The target is the acyl-coenzyme A thioesterase THEM4: MEREVVRYRGCFVCGQDNVIGLNLDFHSDGEVARAKWLPDRRHEGYKGIVHGGLLAAVLDEVMIKAALAKDIRCVTASMEVKYKAPAEVGDELLFEGRMTEQKGRIILTVGSARNSKGVVVAQATGKYMTVPEDLDKRLAASLE

The starting binder is a nanobody, numbered sequentially along its chain: EVQLVESGGGLVQAGGSLRLSCVASGITKGLYFMAWYRQPPGNERDWVATITLSFTNYADSVKGRFTVSRDNAKNTLYLQMNSLEPEDTATYYCWDEFREIWGQGTLVTVSS

A model of the two together, with the target as the first chain:
């Protein structure tokens, strides 16, 4: 059963109020978070090629959404991205992410991005930290 | 370090079935982005099947006959091969896409 994962209104990746953002929808079945993104010319690095930093931003988001779908609010501590192939502007990308382990406050994740032909264009691992109660309350304000 | 060991290969008559296994050893957090490849005698290594977090894909030559699956509790990837043909004769390798690790391979020979 897939459900939409909540948005943070001003987020560059998922926020509906961010006028320069990607405004992507994220969904989860409770284990795997997913998003689709159709990049356009605003998102290019080299001509016709999606900027690697934007791929990283969406990978970060899909991996943290996997934790958020389990009601775990956390912040990015580190992320490693491996770029496997060029992502073409105008070609729809599918992102997947999930938690692989939780060790106390540490959350480990994996994610990938694939093009419409199923070719992996980028992969990521992520390390996230759960937050203390006072910071958690501040981060929840981002839902408003 | 993580190592991949394939097993389940052997000699089988055309029309038969085999199930290959690929067991990850070492410390691992699961087999999330995995593939099977095969190398026919004297040829290049060809993609057979991929399994990701949420879907599977197959080469056209094996669709409907082969099924990839995994059991992360056992750190094991499977390839169920049905309706085998002599053209399926190859050394089969598992590939951990994320860790970029190959298994050592298991030979499948399909006799007519």
């Amino acid at each position: 059963m897939e459900r939409e994962v909540v948005r943070y209104r001003g987020c560059f990746v998922c926020g509906q109020d961010n006028v320069i953002g990607l405004n992507l929808d994220f969904h989860s079945d409770g284990e795997v978070a997913r998003a689709k993104w159709l990049p356009d010319r605003r998102h290019e690095g080299y001509k016709g090629i999606v900027h690697g930093g934007l791929l990283a931003a969406v990978l970060d988001e899909v991996m943290i959404k996997a934790a958020l779908a389990k009601d775990i609010r956390c912040v990015t501590a580190s992320m490693e991205v491996k770029y496997k192939a060029p992502a073409e502007v105008g070609d729809e990308l599918l992102f997947e992410g999930r938690m692989t382990e939780q060790k106390g406050r540490i959350i480990l994740t994996v994610g990938s991005a694939r093009n419409s032909k199923g070719v992996v264009v980028a992969q990521a691992t992520g390390k996230y930290m759960t937050v203390p109660e006072d910071l958690d309350k501040r981060l929840a304000a981002s839902l408003e | 370090e993580v190592q991949l060991v394939e097993s389940g290969g052997g000699l089988v008559q055309a029309g038969g079935s085999l199930r290959l296994s690929c067991v990850a050893s070492g410390i691992t957090k699961g087999l999330y982005f995995m593939a099977w490849y095969r190398q026919p005698p004297g040829n290049e290594r060809d993609w057979v099947a991929t399994i990701t977090l949420s879907f599977t894909n197959y080469a056209d030559s094996v669709k409907g006959r082969f099924t990839v699956s995994r059991d992360n509790a056992k750190n094991t990837l499977y390839l169920q091969m049905n309706s085998l043909e002599p053209e399926d004769t190859a050394t089969y390798y598992c590939w951990d896409e994320f860790r970029e690790i190959w298994g050592q391979g298991t030979l499948v020979t399909v006799s007519s």

All structures and binding changes here are computed predictions for each variant, not measurements.

Do the swaps Phe33 to Gln and Glu97 to Ile make the binder less effective? Phe33, in CDR1, rests on the target's Val110 and Ser112. Glu97, in CDR3, forms a salt bridge with the target's Arg114, hydrogen-bonds to Gln123 and touches Val120.

Yes, it is predicted to be far less effective than the starting design, our first reference. No reliable pose emerges. Losing either the nonpolar ring or the charge pair could be responsible.

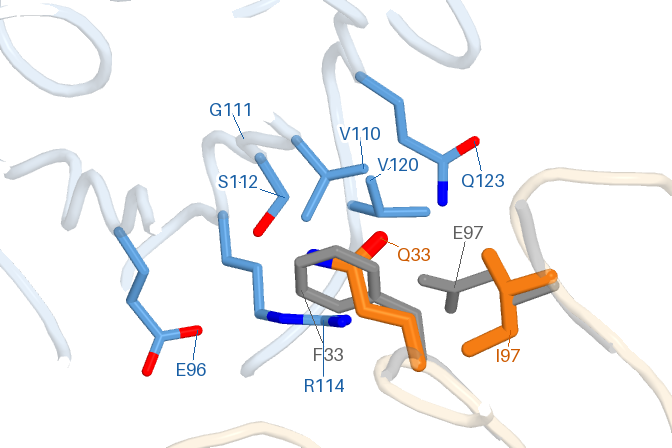
Phe33 to Gln and Glu97 to Ile, laid onto the reference pose near the target's Val110 and Arg114, with old side chains gray, new ones orange and target residues blue. These views use one predicted model apiece and draw its polar contacts as dashes; a bond that most other predictions lack is treated as absent in the text.

Does Phe33 to Leu, at the position covering the target's Val110 and Ser112, reduce binding?

Yes, predicted binding falls, and the placement is uncertain. Leucine is still hydrophobic, so the ring's size or flatness probably matters.

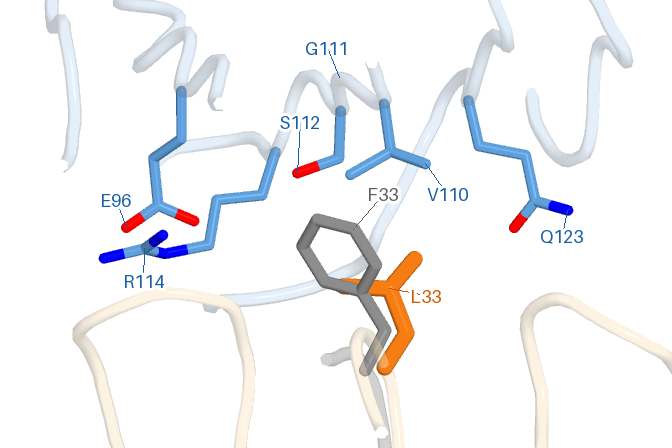
Phe33 to Leu beside the target's Val110 and Ser112.

Is binding stronger or weaker with Phe98 to Tyr? This CDR3 ring lies across the target's Val110, Gln123, Ala124 and Thr125.

Much weaker, by prediction. The swap adds only a hydroxyl, and without a trustworthy pose the contacts cannot explain the drop.

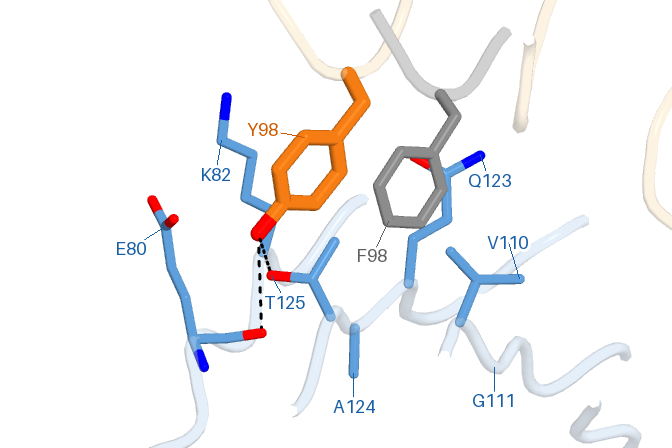
Phe98 to Tyr near the target's Glu80, Gln123 and Thr125.

Where does a design with Leu53 to Met and Phe55 to His land relative to the reference? In CDR2, Leu53 nestles against the target's Val32, Glu96, Gly97 and Arg98, while Phe55 meets its Leu94, Glu96 and Arg114.

Below it in predicted binding, with no settled pose. Methionine is more flexible and histidine more polar, and either might loosen the loop's packing.

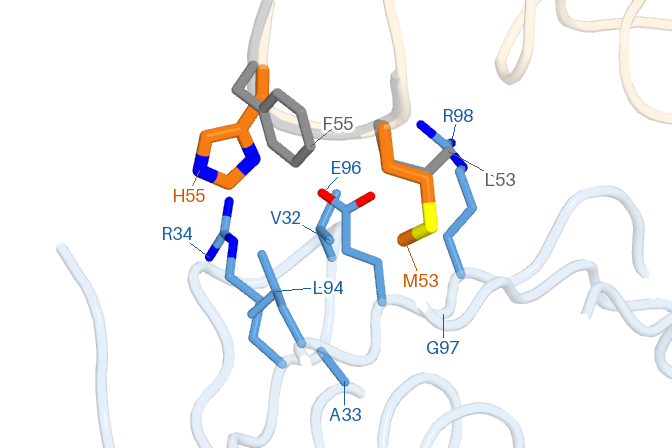
Leu53 to Met and Phe55 to His, laid onto the reference pose near the target's Val32, Leu94 and Glu96.

If the reference acquired Phe55 to Thr, replacing the ring against the target's Leu94, Glu96 and Arg114, which way would binding move?

Downward, the model suggests, and the binder finds no clear position. In this reference, threonine may be too short to replace the ring's packing.

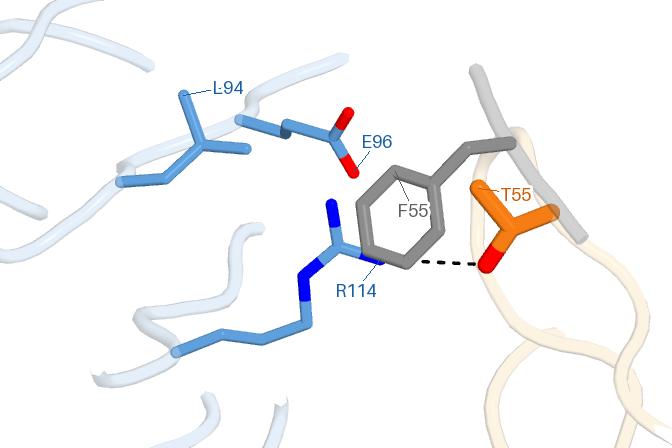
Phe55 to Thr beside the target's Leu94, Glu96 and Arg114.

Is Phe33 to Ile, over the target's Val110 and Ser112, tolerated without loss of affinity?

No, predicted affinity drops and the pose is unresolved. Like leucine, isoleucine seems a poor substitute for a flat ring here.

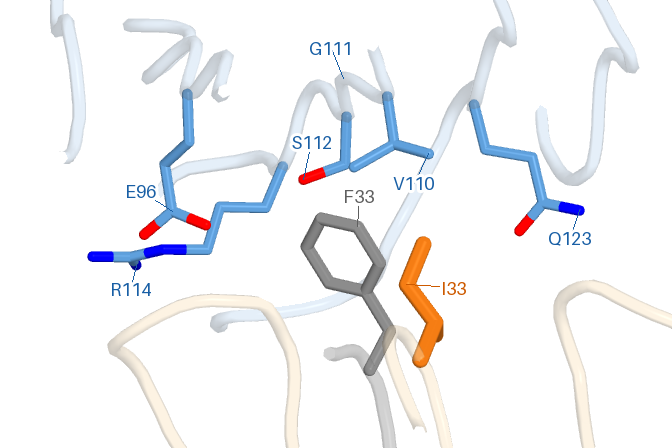
Phe33 to Ile near the target's Val110 and Ser112.

Do Tyr32 to Ile and Glu97 to Lys make the binder less effective? Tyr32, in CDR1, leans on the target's Arg98, Thr100 and Val110, and Glu97 pairs with its Arg114.

Yes, far less effective in the model, with no dependable pose. Lysine could be repelled by the target's Arg114 and Lys84, though the missing tyrosine ring may matter as much.

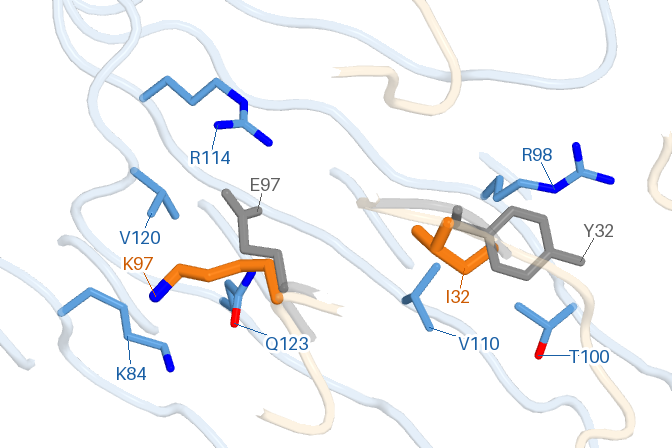
Tyr32 to Ile and Glu97 to Lys, laid onto the reference pose near the target's Arg98, Val110 and Arg114.

Does Phe55 to Leu, facing the target's Leu94, Glu96 and Arg114, reduce binding?

Yes, the predicted reduction is large, and no convincing pose forms. Hydrophobicity alone seems insufficient, but why leucine costs more than threonine is unexplained.

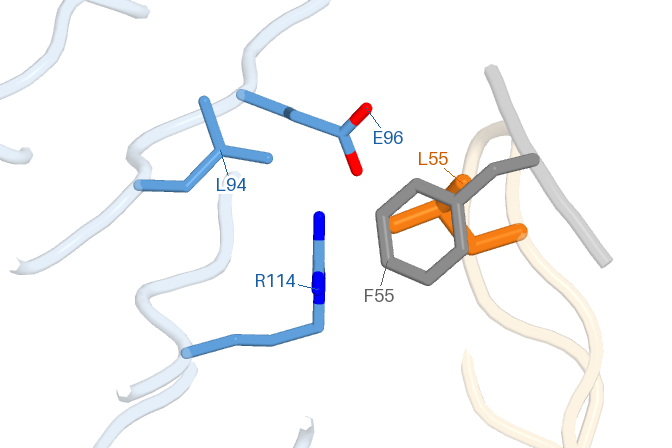
Phe55 to Leu beside the target's Leu94, Glu96 and Arg114.

Is binding stronger or weaker with Glu97 to Asp and Glu100 to Thr? These CDR3 glutamates form salt bridges with the target's Arg114 and Lys84, respectively.

Weaker, as computed, and the binder's position is unclear. One acid is shortened and the other removed, so either bridge might be lost.

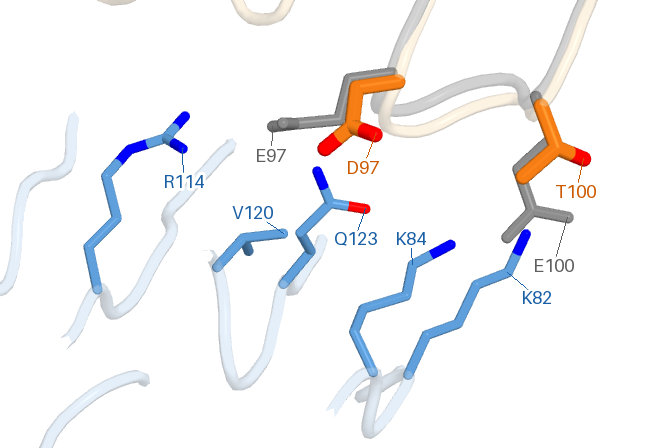
Glu97 to Asp and Glu100 to Thr, laid onto the reference pose near the target's Lys84 and Arg114.

Where does Phe98 to Tyr together with Arg99 to Asn land relative to the reference? Phe98 covers the target's Val110 and Gln123 through Thr125, while its CDR3 neighbor Arg99 has no lasting target contact.

Above it in predicted binding, so this design becomes the reference. Tyr98 hydrogen-bonds to the target's Glu80 and Thr125, packs against Lys82 and makes a backbone hydrogen bond with it. Asn99 only grazes that lysine. Elsewhere, the binder's Lys29 leaves the target's Glu101 for Val110 and Thr125.

Tyr98 alone fared badly, so the outcome depends on position 99. Removing a positive charge near the target's Lys82 may let the tyrosine settle in.

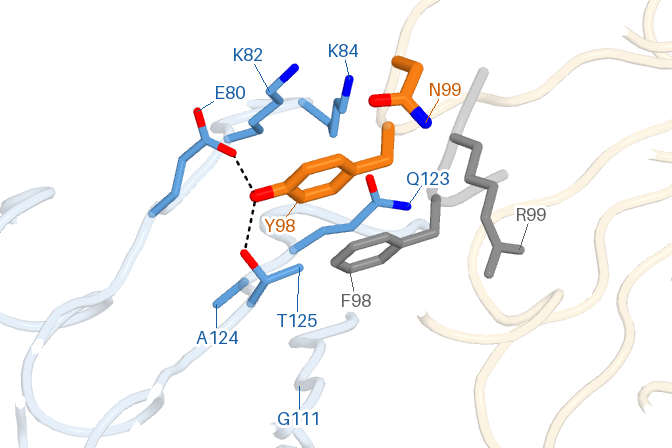
Phe98 to Tyr and Arg99 to Asn near the target's Glu80, Lys82 and Thr125.

If this reference acquired Phe55 to Thr, which way would binding move? Phe55 now touches only the target's Arg114.

Upward, the model suggests, and the swap joins the reference. Thr55 makes no persistent contact, but the binder's Leu53 and Ser54 both gain packing on the target's Val32, and Leu53 adds a backbone hydrogen bond to Arg98. Ser54 gives up its bond to the target's Arg34.

The same swap hurt the starting design, where the ring had more to touch. With little of that packing left to lose, a smaller residue may free CDR2 to reseat.

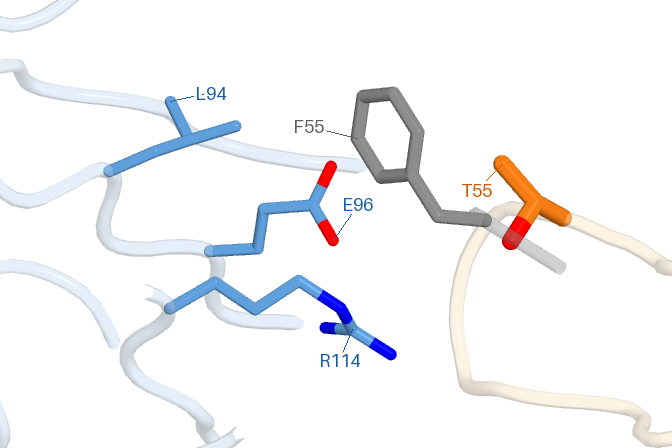
Phe55 to Thr near the target's Leu94, Glu96 and Arg114.

Is Phe33 to Leu tolerated in this reference, where the ring meets the target's Val110, Ser112 and Gln123?

No, predicted affinity falls sharply. Leu33 still reaches Val110 and Gln123, but the binder's Leu53 and Ser54 slip off the target's Val32. The ring may help hold the neighboring loop in place.

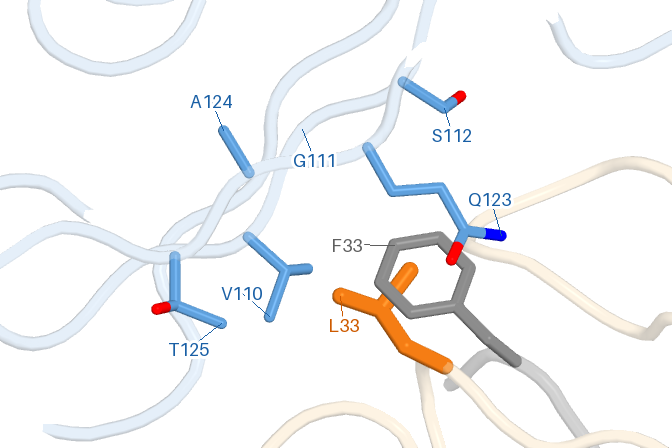
Phe33 to Leu beside the target's Val110, Ser112 and Gln123.

Do Lys29 to Arg and Asn99 to Asp make the binder less effective? Lys29, in CDR1, rests on the target's Thr125, and Asn99 brushes its Lys82.

No, it is predicted to be more effective, and both swaps enter the reference. Arg29 keeps the Thr125 contact, Asp99 forms a salt bridge with Lys82, and the binder's Glu97 gains packing on the target's Gln123. The new charge pair is a plausible cause, though neither swap was tried alone.

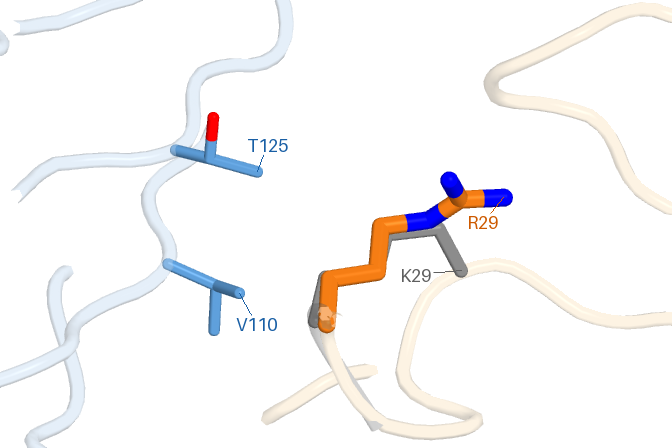
Lys29 to Arg near the target's Val110 and Thr125.

Do Phe33 to Trp and Leu53 to Tyr reduce binding? Phe33 sits on the target's Val110 and Gln123, and Leu53 fits among its Val32, Glu96, Arg98, Val110 and Gly111.

Yes, predicted binding drops steeply, leaving no credible pose. Both side chains grow, and either or both may crowd the surface around the target's Val110.

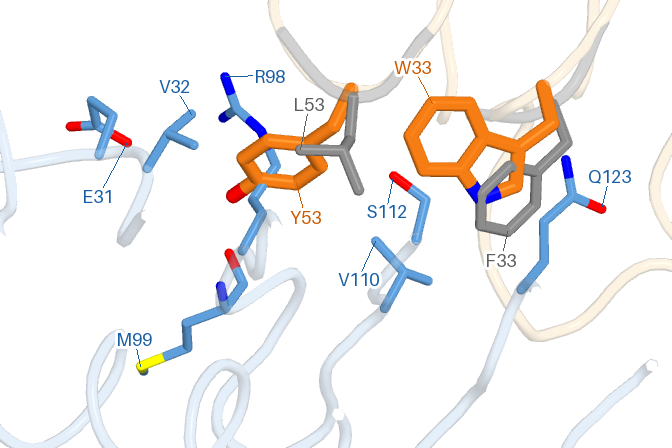
Phe33 to Trp and Leu53 to Tyr, laid onto the reference pose near the target's Val32, Arg98 and Val110.

Is binding stronger or weaker with Arg29 to Phe and Glu100 to Arg? Arg29 touches the target's Thr125, and Glu100 pairs with its Lys84.

Much weaker, by prediction. Phe29 spreads over the target's Leu108 and Thr125 through Lys127, but Arg100 puts a positive charge beside Lys84. The binder's Leu53 also loses packing on the target's Val32 and Arg98. Turning attraction into repulsion probably outweighs the added packing, although the two swaps cannot be separated.

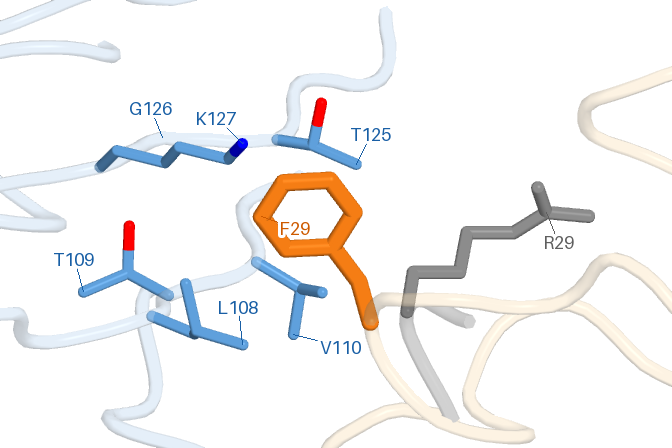
Arg29 to Phe near the target's Leu108, Thr125 and Lys127.

The best design carries Lys29 to Arg, Phe55 to Thr, Phe98 to Tyr and Arg99 to Asp, and is predicted to bind far better than the start, with a confidently modelled interface: EVQLVESGGGLVQAGGSLRLSCVASGITRGLYFMAWYRQPPGNERDWVATITLSTTNYADSVKGRFTVSRDNAKNTLYLQMNSLEPEDTATYYCWDEYDEIWGQGTLVTVSS

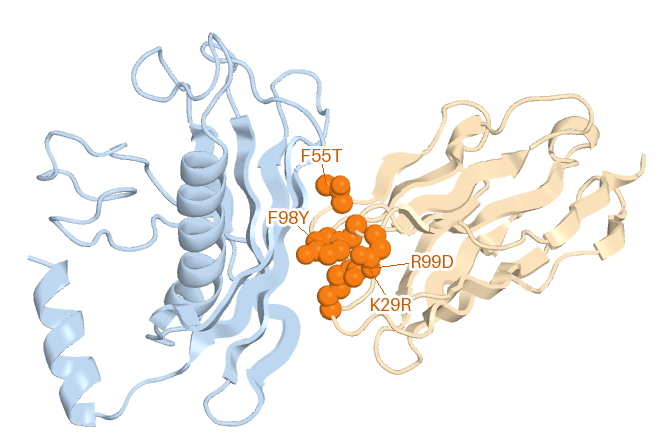
The final complex, with the target pale blue, the binder pale orange and side chains that differ from the start as orange spheres.

What does this target want from a binder? The predictions favor close packing on its strands around Val110, using the binder's Tyr32, Phe33 and Leu53, while Ser54 hydrogen-bonds to the target's Glu96. Phenylalanine is preferred at 33, where leucine and isoleucine both fall short. The case for keeping Tyr32 and Leu53 rests on their contacts and on paired swaps.

In CDR3, the predictions favor Tyr98 reaching the target's Glu80, surrounded by acids: Glu97 hydrogen-bonding to the target's Gln123, Asp99 paired with its Lys82 and Glu100 with its Lys84. A small threonine suits position 55 only once this loop has been changed. The models argue against positive charges on this stretch of CDR3, and against enlarging 33 and 53 together.